# Side-chain swaps in a nanobody designed against 5-carboxymethyl-2-hydroxymuconate isomerase

The starting design is a 118-residue nanobody (VHH) that sits across helices and adjoining loops of 5-carboxymethyl-2-hydroxymuconate isomerase from an Armatimonadota bacterium. Every structure and binding outcome here comes from computation rather than experiment.

Target sequence: MPHVVLEVTDNLPEAAEVGPLLAELAKAIGGIESVDPKAVKVYANVRQHWAMGQGASPGFCHLTICVLSGRPLELRRQMADRLYSVLRSHFSRSLASGLASSTLEVREMDAQTYRKG

Starting binder sequence: QVQLVESGGGLVQAGGSLRLSCVVSGSIGSKYRLGWYRQAPGKQRELVAAILSRDETGYVDSVKGRFTISKDNAKKTVYLQMNSLKPEDTADYFCNLYQVGRKTTEVWGQGTQVTVSS

In silico complex, binder last:
Amino acid sequence: MPHVVLEVTDNLPEAAEVGPLLAELAKAIGGIESVDPKAVKVYANVRQHWAMGQGASPGFCHLTICVLSGRPLELRRQMADRLYSVLRSHFSRSLASGLASSTLEVREMDAQTYRKG
Amino acid sequence: QVQLVESGGGLVQAGGSLRLSCVVSGSIGSKYRLGWYRQAPGKQRELVAAILSRDETGYVDSVKGRFTISKDNAKKTVYLQMNSLKPEDTADYFCNLYQVGRKTTEVWGQGTQVTVSS
């Protein structure tokens, strides 16, 4: 069951348009092999408080894709590549100007401890 | 309804300085990015520097340490202080506003020419 979580700093103008981004991310992950579109959850945290390391951009956007374990690495890479492209497109102006950095990680959840109802 | 007017371009010798100004007319929201772009003949327009509503700034590597972007909220003006100018800085310089609110708005100025002679 994919959980896709956006973390973004609220100093970026593009953060005001998270709704369309979340919908696009849901469509992108839902189109990948072995993903049930009805099980997709995409949500955002627009951060009001953050700190960056010395010399870093003043803002960031980060995407975490949580999926159950058992998918081959190549499928997880496809998830990362597709959703990273969507993320970078949405924040392209802040990324190009050096005002933000972007990151993405795919995390596997342990099926033995995952619960759904 | 938002307009941007640049000024301050001109001819300067290598090593010299110029200050560009961009006056914003019309309504600006609370979350925006103002920026300076440049376009040399035969090249694509490229970002130079940007400033957010909270005064955070970003620069491309080629101008870091030489150029400084700043703004005056009372005058609705953004500045680009260009020091240690090089011939490769020769371009048309354009002011840009990007803001998101009820409606996403991106506005460009008409540009101001900077020519750096060797």

Numbering is sequential along each chain and follows no antibody scheme. In binder CDR1, Lys31 hydrogen-bonds to the backbone of target Asp10, while Arg33 forms a salt bridge with target Glu14 and lies against Arg93 and Leu99. In CDR2, Leu52 covers target Asn11, Pro13 and Leu99, Arg54 pairs with target Asp10, and Glu56 hydrogen-bonds to target Asn11. CDR3 sets Tyr98 and Val100 around target Pro13, with Thr104 hydrogen-bonded to target Glu17 and Glu106 paired with target Arg93. Framework Leu47 rests on target Ser97. Each variant is built from and compared with the baseline, the best design so far.

1. The swap p.Tyr59Arg replaces a CDR2 tyrosine that only grazes target Ser97. In terms of predicted binding, it is neither a gain nor a loss, and the baseline stands. The arginine hydrogen-bonds to the backbone of target Ala56, a bond that may do little more than repay the cost of displacing water.

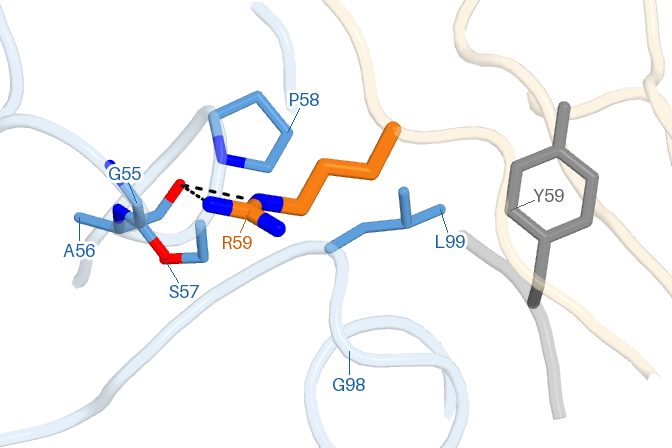
Close-up of p.Tyr59Arg near target Ala56, Pro58 and Leu99, with the old side chain (gray) overlaid on the new one (orange) and target residues in blue. Each close-up shows one of several predicted models, with close polar atoms joined by dashes; the text follows the consensus of the predictions, so the two can differ.

2. In CDR2, p.Glu56Asn changes a glutamate that hydrogen-bonds to target Asn11 and lies against Asn11 and Pro58. For this binder, modelled association is disfavored relative to the baseline. No reliable pose emerges, so its contacts are unknown. The shorter, neutral asparagine may fail to reach target Asn11 or accept its hydrogen bond less well.

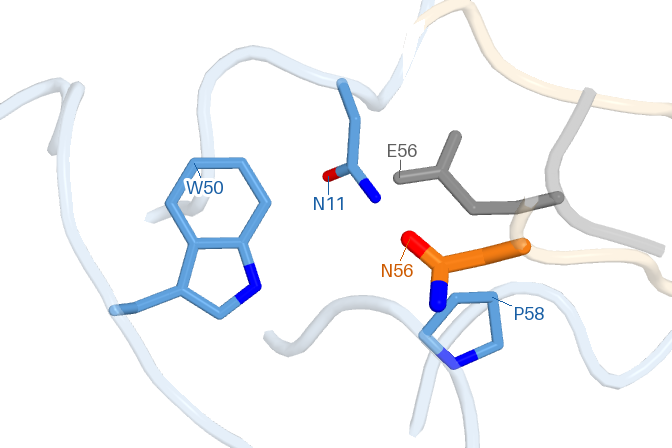
The swap p.Glu56Asn beside target Asn11, Trp50 and Pro58.

3. The swap p.Ile28Val trims a CDR1 residue that has no persistent contact with the target. Its predicted effect on binding is favorable, and Val28 enters the baseline. The valine makes no lasting contact either, and binder Val100 loses its packing against target Ala16. The contacts do not explain the gain, though an effect on loop shape is possible.

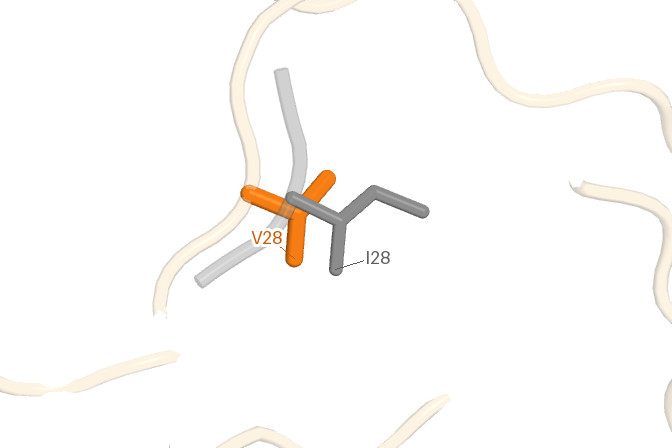
The swap p.Ile28Val, with no target residue near enough to be drawn.

4. In CDR3, p.Val100Ile lengthens a side chain that now rests on target Pro13, Glu14 and Glu17. In terms of computed binding, it is a large step backward from the baseline. The variant cannot be placed with confidence, and the contacts do not reveal why one added carbon costs so much.

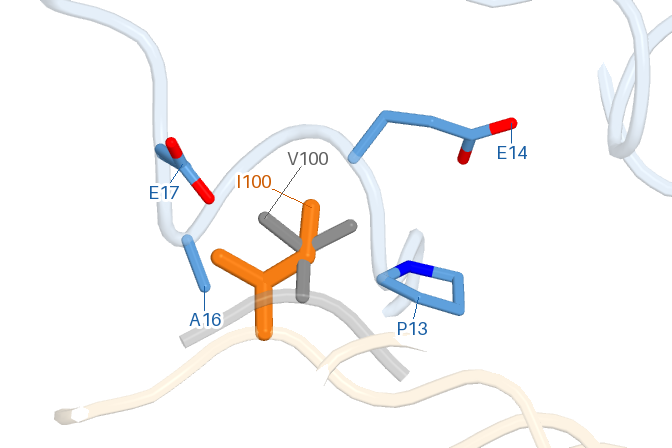
The swap p.Val100Ile among target Pro13, Glu14, Ala16 and Glu17.

5. The swap p.Tyr98Leu replaces the CDR3 ring that lies against target Pro13, Glu14 and Arg93. For the binder carrying it, predicted association is strongly disfavored relative to the baseline. There is no dependable pose to inspect. Aromatic rings stack well against proline and arginine, and leucine, though hydrophobic, probably cannot substitute for that flat surface.

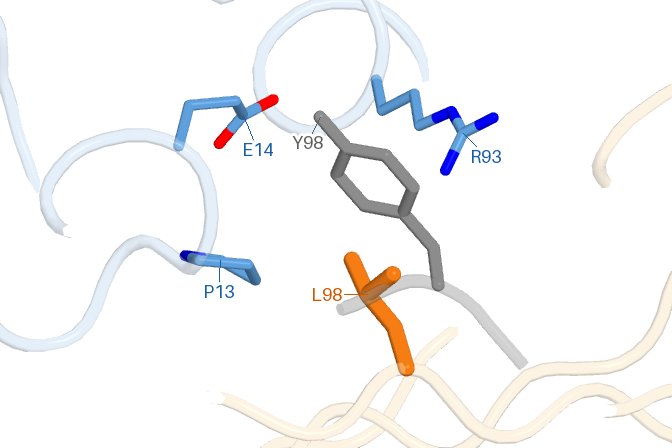
The swap p.Tyr98Leu with target Pro13, Glu14 and Arg93.

6. This variant combines p.Leu52Phe and p.Thr57Ser in CDR2 with p.Gly101Asp in CDR3. The leucine covers target Asn11, Pro13 and Leu99, the threonine brushes target Pro58 and Leu99, and the glycine just reaches target Glu17. The computed effect on binding is highly unfavorable, and all three swaps are dropped. The placement is uncertain. Phenylalanine could crowd the interface, or aspartate could repel target Glu17, but no single swap can be blamed.

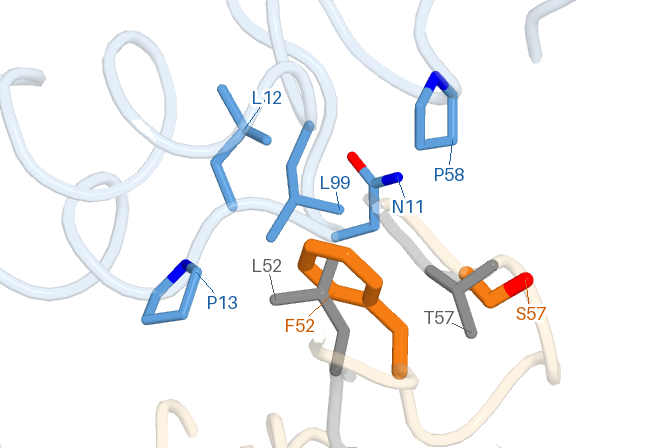
The swaps p.Leu52Phe and p.Thr57Ser near target Asn11, Pro13, Pro58 and Leu99.

7. The swap p.Tyr98Glu puts an acid in place of the ring that contacts target Pro13, Glu14 and Arg93. In terms of predicted binding, it is a step backward from the baseline. Glu98 packs against target Arg93 and forms a salt bridge with it, but gives up Pro13 and Glu14. Binder Arg33 gains packing with target Pro13, a salt bridge to Glu14 and a hydrogen bond to Ser94, while binder Val100 loses target Glu17. The charge pairing may explain why glutamate costs less than leucine, yet it apparently cannot replace the ring's broad contact.

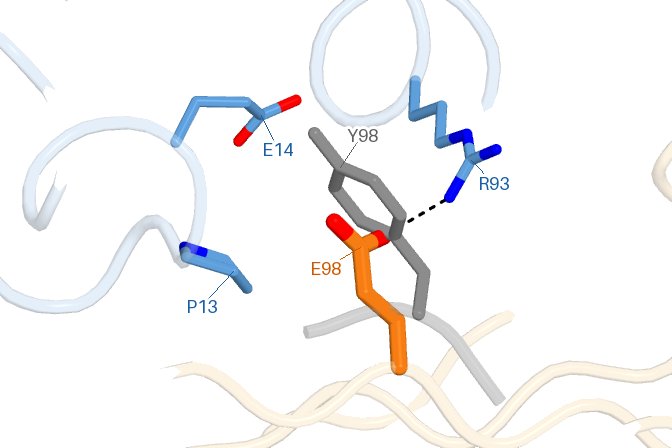
The swap p.Tyr98Glu with target Pro13, Glu14 and Arg93.

8. In CDR1, p.Lys31Gly removes the side chain of a residue that leans on target Asp10 and hydrogen-bonds to its backbone. For this binder, computed association is disfavored relative to the baseline. Gly31 merely skims target Pro13. Losing the hold on target Asp10 is the likely cause, perhaps along with a more flexible loop.

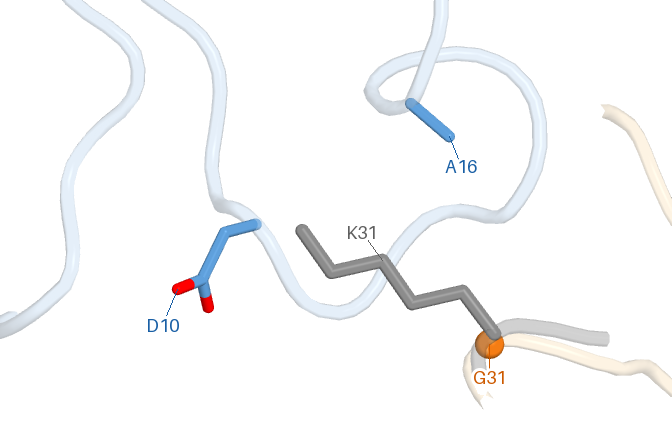
The swap p.Lys31Gly near target Asp10 and Ala16.

9. The swap p.Lys31Ile exchanges the same lysine, bonded to target Asp10, for a branched hydrophobic residue. Its predicted effect on binding is very unfavorable, and Lys31 stays. No trustworthy pose results. Like glycine, isoleucine has no side-chain hydrogen-bond donor, and its bulk close to the backbone may add a penalty.

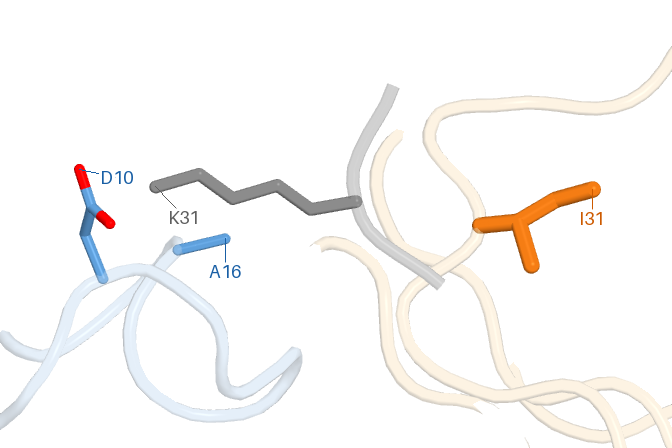
The p.Lys31Ile variant laid onto the earlier design's pose, with target Asp10 and Ala16.

10. In CDR2, p.Arg54Leu replaces the arginine that forms a salt bridge with target Asp10. In terms of modelled binding, it is a setback relative to the baseline. Its contacts cannot be assigned reliably, but leucine has no charge to offer the aspartate, which suggests that the salt bridge matters.

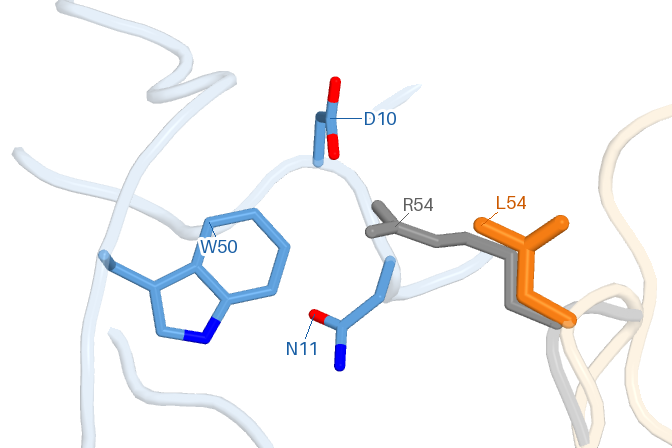
The p.Arg54Leu variant laid onto the earlier design's pose, with target Asp10, Asn11 and Trp50.

11. The swap p.Val100Phe introduces a ring where valine meets target Pro13, Glu14 and Glu17. For the binder carrying it, predicted association is on par with the baseline, which keeps Val100. Phe100 lies against target Leu12, Pro13 and Ala16. Meanwhile, binder Arg33 loses target Leu99, and binder Tyr98 loses target Glu14 and Arg93, so gains and losses may cancel. Since the smaller isoleucine fares much worse, shape probably matters more here than size.

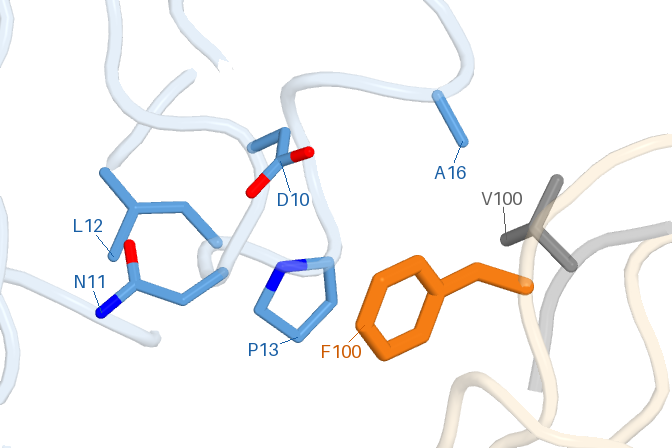
The swap p.Val100Phe, with the old binder laid onto the new pose, near target Leu12, Pro13 and Ala16.

12. In CDR2, p.Gly58Phe adds a large side chain where glycine lightly touches target Ser97, Gly98 and Leu99. The computed effect on binding is strongly unfavorable, and the baseline is unchanged. The variant has no well-defined placement. Glycine may let the binder approach this part of the target too closely for a ring to fit.

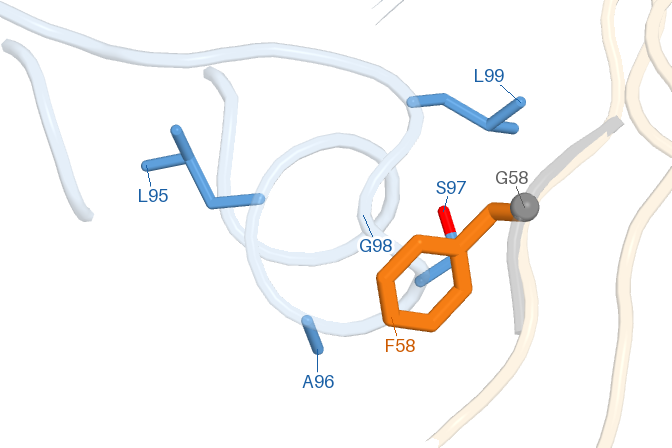
The p.Gly58Phe variant laid onto the earlier design's pose, with target Ser97, Gly98 and Leu99.

13. The swap p.Arg33Met replaces a CDR1 arginine that, in the baseline, lies against target Leu99 and the similarly charged Arg93. In terms of predicted binding, it is an improvement, and Met33 is carried forward. The methionine contacts target Pro13, Arg93 and Ser94, and binder Lys31 gains packing against target Pro13 and Ala16. Methionine probably relieves the repulsion while keeping a long, flexible chain suited to this partly nonpolar surface.

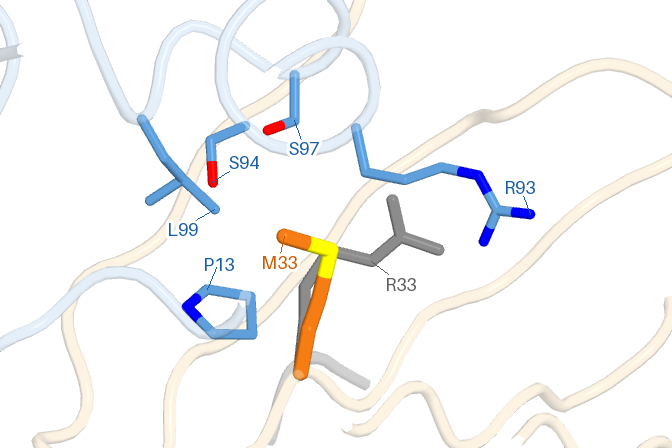
The swap p.Arg33Met among target Pro13, Arg93, Ser94 and Leu99.

14. This variant joins p.Glu56Arg, p.Gly58His and p.Tyr59Arg in CDR2. In the baseline, the glutamate hydrogen-bonds to target Asn11 and rests on Pro58, the glycine grazes target Ser97 and Leu99, and the tyrosine shares a backbone-to-backbone hydrogen bond with target Ser97. For this binder, modelled association is heavily disfavored relative to the baseline. No credible pose is obtained. Because p.Tyr59Arg alone is neutral in the starting design, whereas other swaps at binder positions 56 and 58 are harmful, those two positions are the likelier causes, though neither is isolated here.

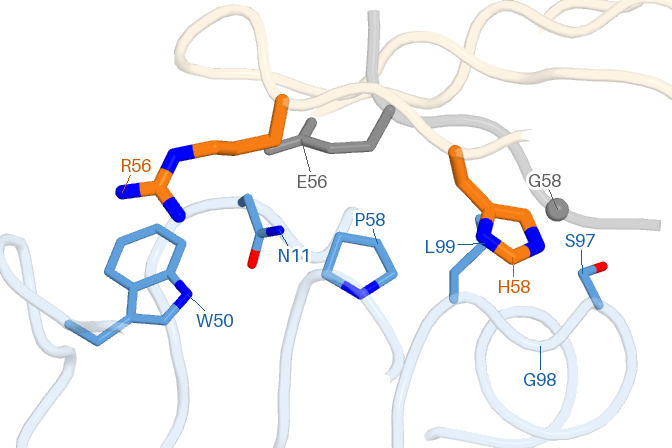
The swaps p.Glu56Arg and p.Gly58His near target Asn11, Pro58, Ser97 and Leu99.

15. This variant combines p.Lys31His and p.Tyr32Ser in CDR1 with p.Gly101Ser in CDR3. The lysine hydrogen-bonds to the backbone of target Asp10 and contacts Asp10, Leu12, Pro13 and Ala16. The tyrosine brushes target Pro13, and the glycine brushes target Glu17. The predicted effect on binding is favorable, and all three swaps join the baseline. His31 keeps the backbone bond, adds a hydrogen bond to the target Asp10 side chain, and packs against Asp10 and Ala16. Binder Ser32 has no lasting contact, Ser101 only skims target Glu17, and binder Met33 loses target Ser94. The added bond is a plausible reason, but the gain belongs to the three swaps together.

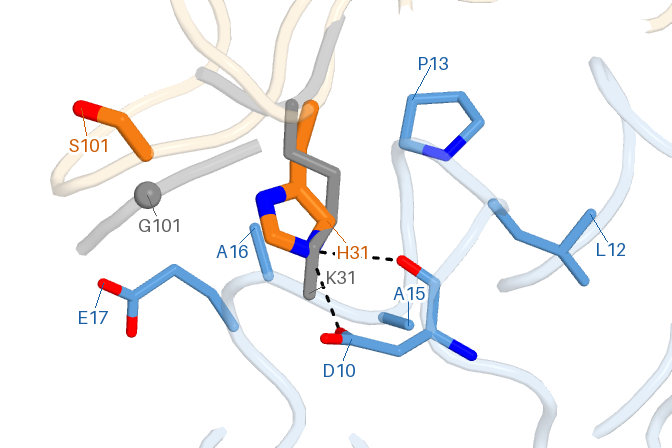
The swaps p.Lys31His and p.Gly101Ser near target Asp10, Pro13, Ala16 and Glu17.

16. In CDR2, p.Thr57Pro replaces a threonine in marginal contact with target Leu99. In terms of computed binding, it is a step backward from the baseline. Proline touches the same residue just as lightly, so the contacts do not account for the loss. Its constrained backbone may disturb neighboring CDR2 residues.

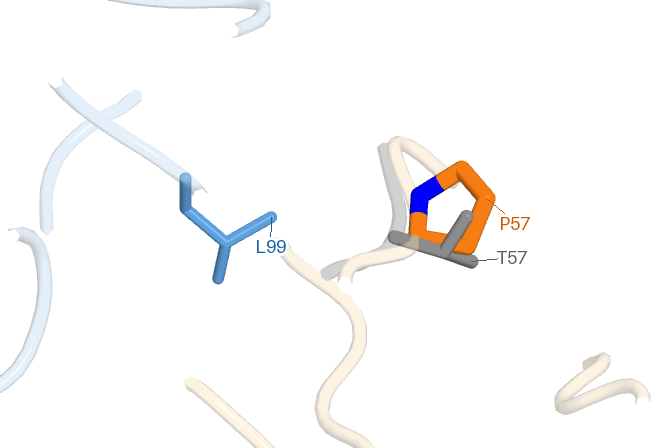
The swap p.Thr57Pro beside target Leu99.

The best design overall is variant 15, carrying p.Ile28Val, p.Lys31His, p.Tyr32Ser, p.Arg33Met and p.Gly101Ser. It is predicted to bind far better than the starting design, with moderate confidence in its modelled interface.

Final binder sequence: QVQLVESGGGLVQAGGSLRLSCVVSGSVGSHSMLGWYRQAPGKQRELVAAILSRDETGYVDSVKGRFTISKDNAKKTVYLQMNSLKPEDTADYFCNLYQVSRKTTEVWGQGTQVTVSS

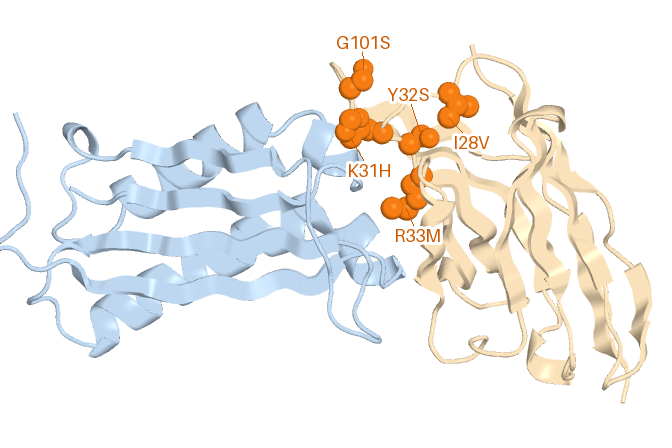
The whole final complex, with the target in pale blue, the binder in pale orange and the side chains that differ from the start as orange spheres.

Against this target, the predictions favor polar partners for the loop at Asp10 and Asn11. On the binder, these are a hydrogen-bond donor at position 31 (histidine, tested only alongside Ser32 and Ser101), a positive charge at 54 and glutamate at 56. Over target Pro13, Arg93 and Leu99, they favor uncharged packing: methionine rather than arginine at binder position 33, the aromatic Tyr98, and valine at 100, where phenylalanine is tolerated. Binder Leu47, Leu52, the Tyr59 backbone and the Glu106 salt bridge to target Arg93 complete the interface, though their separate contributions are untested. Val28 is favored without steady target contact.

The predictions argue against a positive charge at binder position 33 next to target Arg93, loss of the polar groups at 31 or 54, asparagine at 56, leucine or glutamate at 98, and isoleucine at 100. Even lightly contacting CDR2 positions appear constrained, with proline disfavored at 57 and a bulky ring strongly disfavored in place of Gly58.